# Designing a minibinder for a ferritin-like protein

The binder covers a largely helical surface, rich in aromatic side chains, on a ferritin-like domain-containing protein from a Gammaproteobacteria bacterium.

Target sequence: MKVETLGHLVAWSGAVHRELAERLSTAAERAEDGPSKWFIEYSAKHEAKMAEEIAGLDRSVDGKARATWLYDWLDHPPQPPERITGDATGDLSFNAISRAVFEVHNQIMSTFQQLLPRADIPEAKELIEQAINLEEGHTRQMAQQMNRIHDM

The starting binder, 91 residues long: SDSDDDDSEFEGLSREEKKEIFIGIIALYDYAMFLVDRAIRNDPDKDSEKIRKLKSLLDEFSDAVESAMKGGSNFKKAKNIYKEIAKVAKQ

A model of the two together, with the target as the first chain:
Amino acid sequence: MKVETLGHLVAWSGAVHRELAERLSTAAERAEDGPSKWFIEYSAKHEAKMAEEIAGLDRSVDGKARATWLYDWLDHPPQPPERITGDATGDLSFNAISRAVFEVHNQIMSTFQQLLPRADIPEAKELIEQAINLEEGHTRQMAQQMNRIHDM
Amino acid sequence: SDSDDDDSEFEGLSREEKKEIFIGIIALYDYAMFLVDRAIRNDPDKDSEKIRKLKSLLDEFSDAVESAMKGGSNFKKAKNIYKEIAKVAKQ
């Protein structure tokens, strides 16, 4: 995937989450039944939902923001989704998968954060902020819901 | 004790109810990782007392989750650790 515009970068972030979801879904088939499999299946579904939310953002984006050219604003070109997700599921332990997934999310968020001071039109800045908020907000919302439901 | 009461209540739950609670704890852990990472990035002293405490709490949280995955009953402890992380990260 060639990333030359902000619209391409948004699509790239969705593709990364989709690739991770597919890897986690496949890994879940290898996982021992019970909590380990539950965790990996949850992780796969969470990544798939992130990809769907990004696709929704992509559909609603302002045309000027989508067409914003990135030039050399990024220090490094975004890696292909399969490269970023690497061997995230090589070690199926909770700590290994949790850290690998977190590092992928941070790579995506860091990429958009790098662009924020470079954005020179309001529509591009707003899209970058929405992408950053999406990466952060979904996890916060789920945590808040679970905390309320399970608070005895 | 509080630990024994928590274990007894969870043992009486259906498999699906236990799964839902476990998934909730995973969601809390995911957000705790984010909170700790943000606190580290925002702290000019990357090894302050606050940061060392957050790292230690996150390690305890991870251990509680792994224990629960192996049949232990640390769900209430994990939730209390999350609350402490959220409190400390806010300071």

The binder's second helix runs from target W38, F39 and Y42 across to F102 and E136, while its third helix meets target P35 and F94. Structures and outcomes are all computed by a prediction model, not measured. Each design applies its swaps to the working design, the best binder so far.

1. How does K19->V/I21->L/S62->W fare against the starting binder? It scores far below, and the model cannot place it reliably. Binder K19 had rested on target W38, I21 made no lasting contact, and S62 grazed target F94 and N95. Valine may be too short or tryptophan too bulky, but the swaps cannot be judged separately.

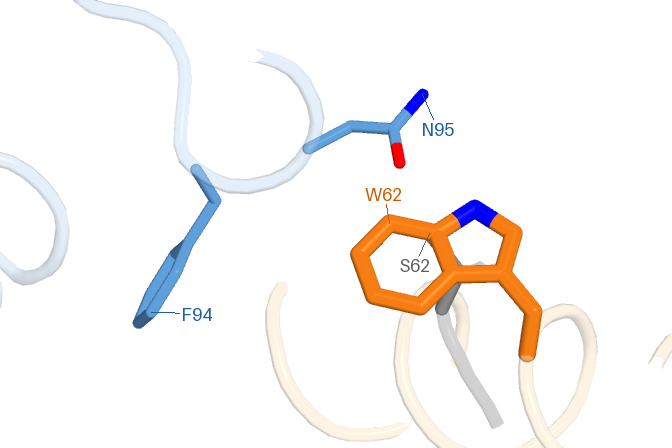
S62->W beside target F94 and N95, with the old side chain gray, the new one orange and target residues blue. Here and below, any dashes link polar atoms that lie close in one sampled model; the text goes by what most predictions agree on, which may be fewer bonds.

2. What does S62->L do? It is predicted to improve binding and enters the working design. Where serine only brushed target F94 and N95, leucine sits against both. A medium-sized hydrophobic side chain probably fills this space better, even though binder E66 leaves target F94 and binder M69 leaves target F39.

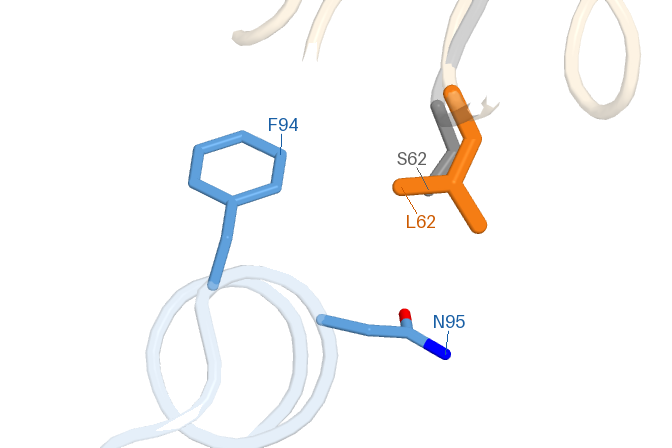
S62->L beside target F94 and N95.

3. Does R15->K, on the second helix, change the ranking? Hardly, so arginine stays. Lysine leans on target W38, which arginine only skims in the working design. Both are long and positive, and the closer contact brings no evident benefit.

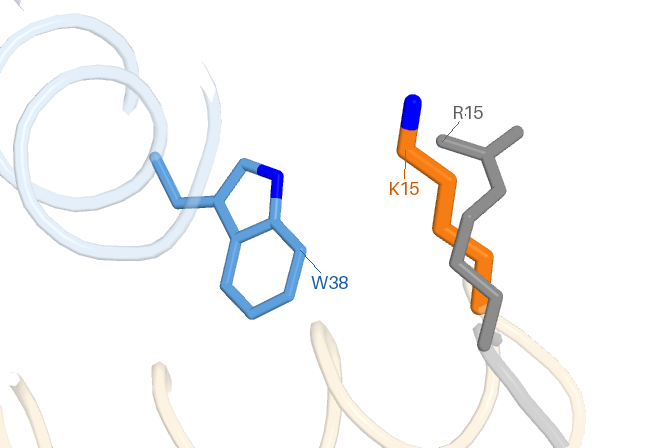
R15->K beside target W38.

4. What follows from K87->E, in the fourth helix? The design scores about level and is set aside. Neither side chain holds a contact with the target, which probably explains why reversing the charge matters so little.

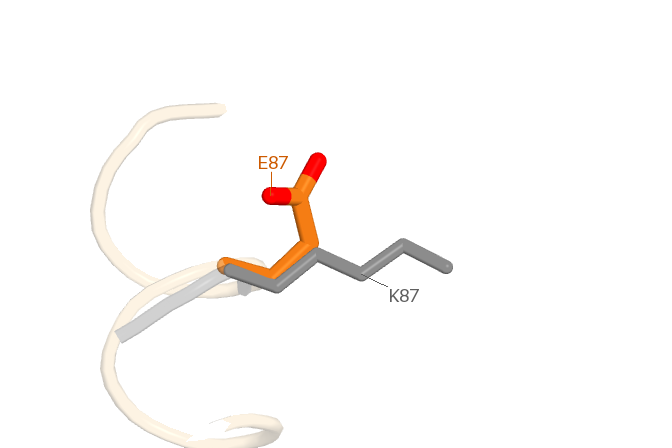
K87->E, with no target residue near enough to show.

5. How does D2->E, in the binder's opening loop, compare? There is no real predicted gain or loss, and aspartate remains. The swap lengthens an acidic side chain that stays off the interface either way.

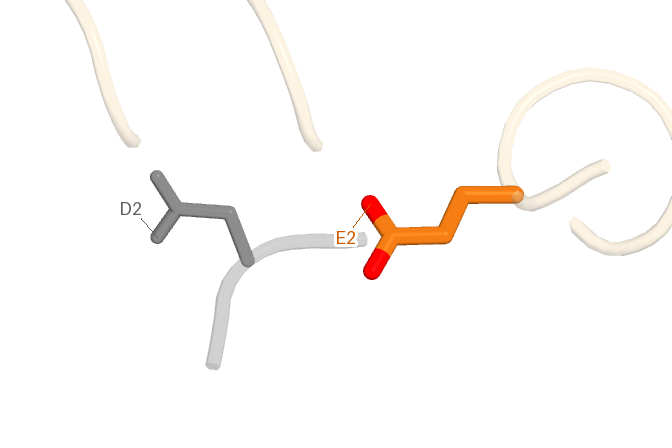
D2->E, with the old binder overlaid on the new pose and no target residue close by.

6. Where does I21->K/F22->L/N42->R rank? It ranks better, and all three swaps are carried forward. Binder L22 keeps the phenylalanine's contacts with target P35 and W38 but gives up F39, while binder K18 settles on target W38. Binder position 21 still only grazes target H150, and position 42 stays clear of the target. These contacts do not reveal which swap helps.

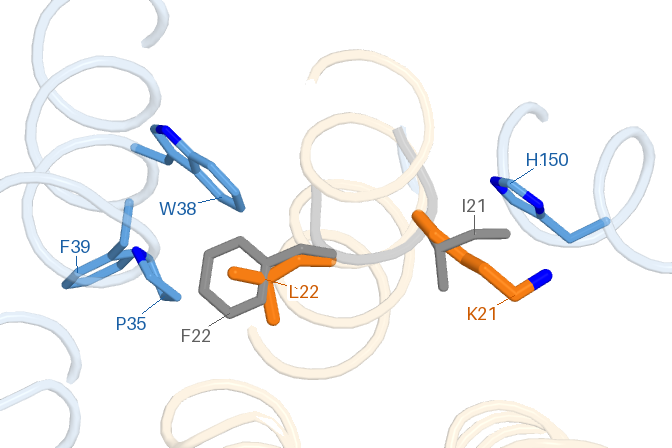
F22->L and I21->K with target P35, W38, F39 and H150.

7. What is the effect of A27->Q/Y31->I/L62->Q? The model finds this design less likely to bind, so it is dropped. Binder Q27 adds target Y42 to its contact with M142, and binder Q62 gains a hydrogen bond to target N95. However, binder I31 trades the tyrosine's contacts with target T139 and R140 for M142 and M146, and binder R38 loses its salt bridge to target E136. Those losses may outweigh the additions, though no single swap can be blamed.

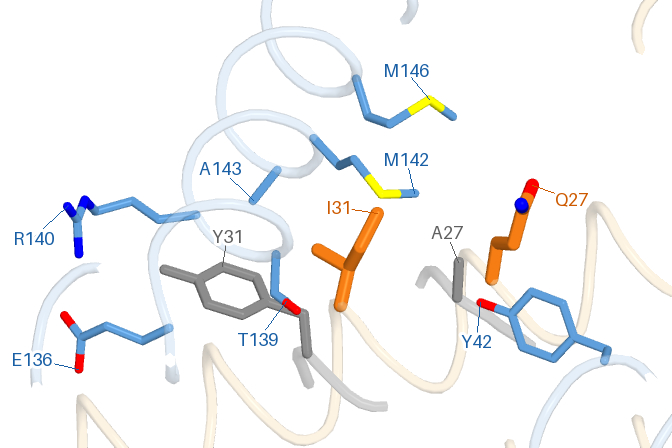
Y31->I and A27->Q among target Y42, E136, T139, R140, M142, A143 and M146.

8. What happens with I26->A, in the middle of the second helix? It brings a predicted gain and joins the working design. Alanine still touches target F39 and F94 but no longer Y42, while binder I23 picks up target W38, F39 and M146. The smaller side chain may let the helix seat better among the aromatic rings, despite some contacts lost at target A143 and N147.

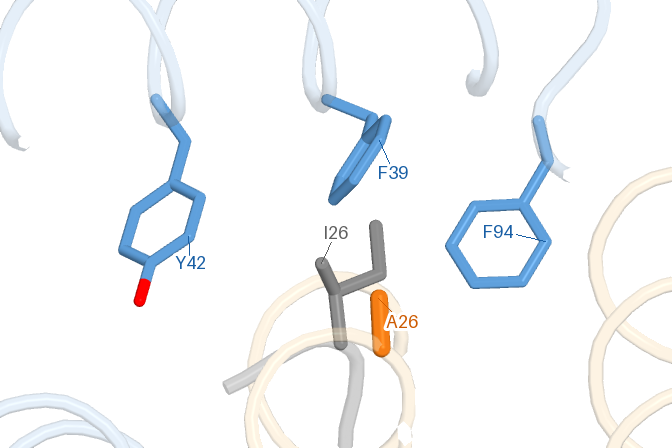
I26->A beside target F39, Y42 and F94.

9. How does K18->Q/K21->L/M69->D perform? It ranks far worse, with no trustworthy pose, and is discarded. Binder K18 and K21 had little or no contact with the target, whereas M69 lay against target P35, F39 and F94. A short, charged aspartate in that hydrophobic patch is a plausible cause, but it is not tested alone.

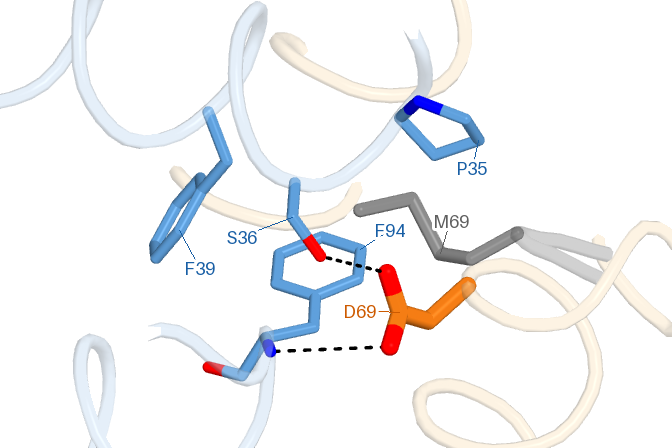
M69->D near target P35, S36, F39 and F94.

10. What does the model make of I23->L/F34->Q/M69->D? It predicts a large loss and finds no dependable placement, so the working design stands. Binder I23 had nestled among target W38, F39, Y42 and M146, and binder F34 against target M109 and E136. The recurrence of D69 adds suspicion, although replacing an aromatic ring with polar glutamine could also be costly.

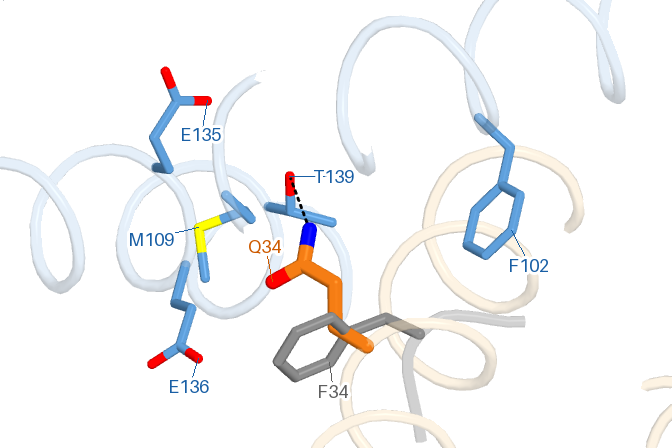
F34->Q near target F102, M109, E135, E136 and T139.

11. Where does L22->F/I23->L/M69->E land? It scores about the same and is not kept. Binder positions 22 and 23 retain their partners. Binder E69 leaves target F39 and F94, but stays on P35 and forms a hydrogen bond to S36; binder R38 loses its salt bridge to target E136. Position 69 can therefore hold a negative charge in this setting, perhaps because glutamate reaches a polar partner that aspartate cannot.

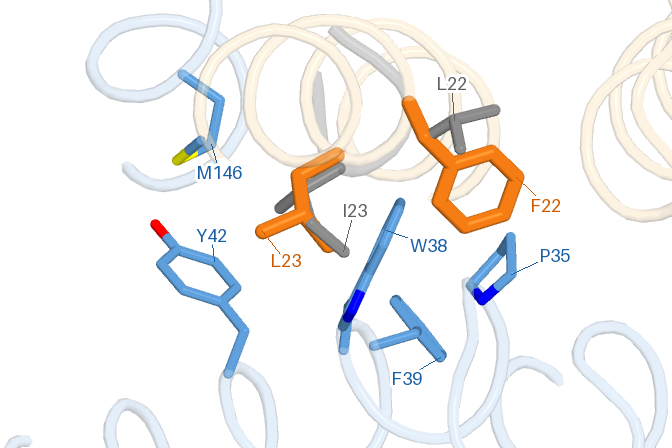
I23->L and L22->F with target P35, W38, F39, Y42 and M146.

12. What comes of R15->Y/L62->Y/K79->G? The combination is predicted to impair binding severely and is left behind. Binder Y15 stays on target W38 and makes hydrogen bonds to it and to target D33, but cannot reproduce arginine's salt bridge with D33. Binder Y62 keeps target N95 but loses F94, and position 79 is marginal before and after. Lost charge pairing, poorer packing or a helix loosened by glycine could each contribute.

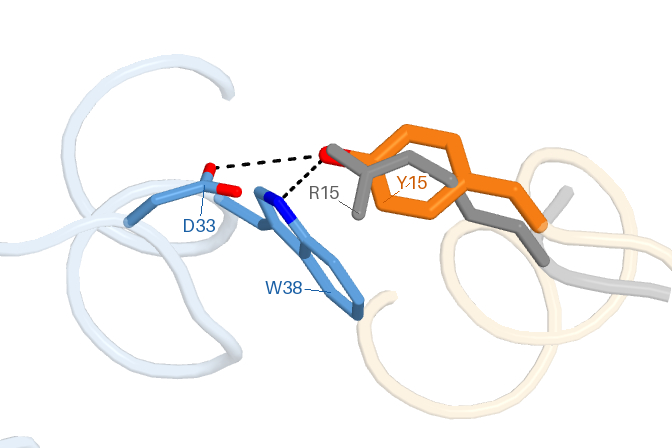
R15->Y beside target D33 and W38.

13. How does L22->K compare with the working design? It scores far below, so leucine stays. Lysine scarcely reaches target P35 and W38, where both leucine and phenylalanine sit snugly, and binder R15 loses its hold on target D33 and W38. This lone swap suggests that the spot needs a hydrophobic side chain to anchor that end of the helix.

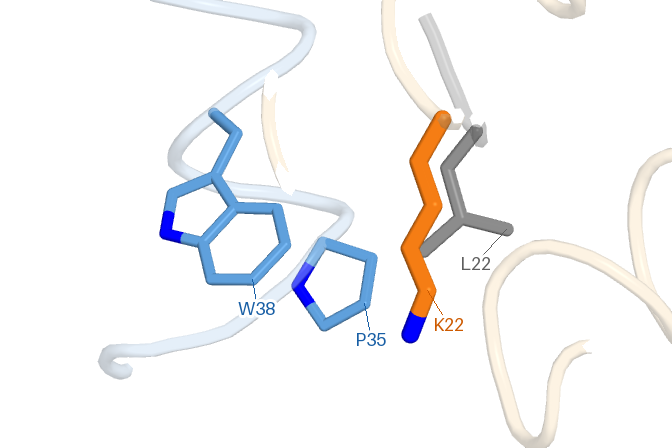
L22->K beside target P35 and W38.

14. Does E20->M, on the second helix, alter predicted binding? Not appreciably, and glutamate is retained. Methionine lies against target M146, which glutamate only brushed, but binder I23 loses target F39 and binder Y31 loses target T139. The changes may simply cancel.

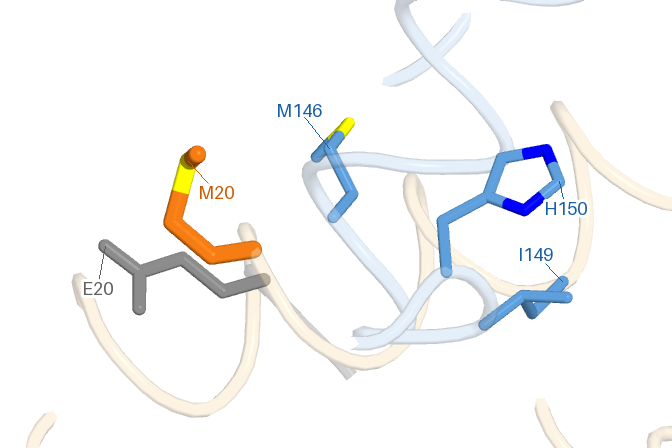
E20->M near target M146, I149 and H150.

15. What is the result of M33->Q? It ranks worse and is not adopted. Methionine rested on target S98 and F102; glutamine keeps F102 and makes a hydrogen bond to S98, while binder D30 loses target F39. The new bond apparently does not repay the cost of putting a polar amide beside an aromatic ring.

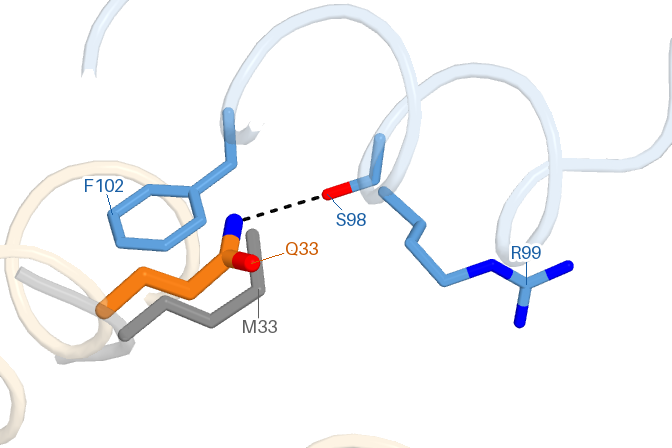
M33->Q beside target S98, R99 and F102.

The best design overall is design 8, which carries I21->K/F22->L/I26->A/N42->R/S62->L. It ranks far better than the start, and the model is confident of its interface.

Final sequence: SDSDDDDSEFEGLSREEKKEKLIGIAALYDYAMFLVDRAIRRDPDKDSEKIRKLKSLLDEFLDAVESAMKGGSNFKKAKNIYKEIAKVAKQ

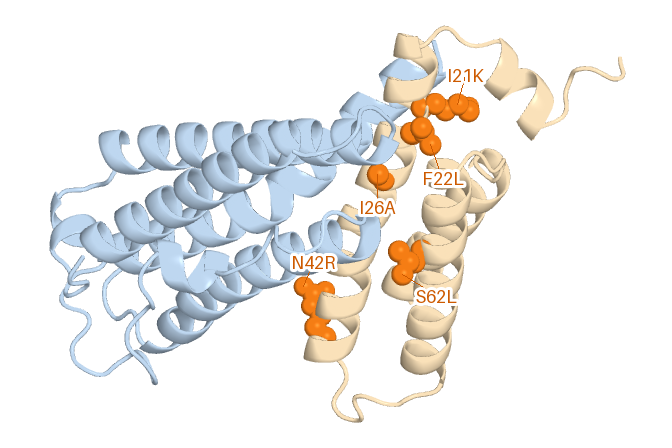
The final complex, with the target pale blue, the binder pale orange and side chains that differ from the start as orange spheres.

For this target, the predictions favor a helix with well-fitted hydrophobic side chains, supported by the helix next to it. Single swaps give the clearest guidance: a hydrophobic residue at binder position 22 for target P35 and W38, a small alanine at 26 for F39 and F94, methionine at 33 for F102, and leucine at 62 for F94 and N95.

Binder I23, A27, Y31, F34, V65 and M69 extend the packing, and binder R15, K19 and R38 form modelled salt bridges with target D33, E41 and E136, though their individual contributions are less certain.

The predictions argue against lysine at binder position 22 and glutamine at 33. Aspartate at 69 and large aromatics at 62 are suspect, but appear only alongside other swaps. Single swaps away from the interface change little, and an added contact or hydrogen bond does not by itself improve predicted binding.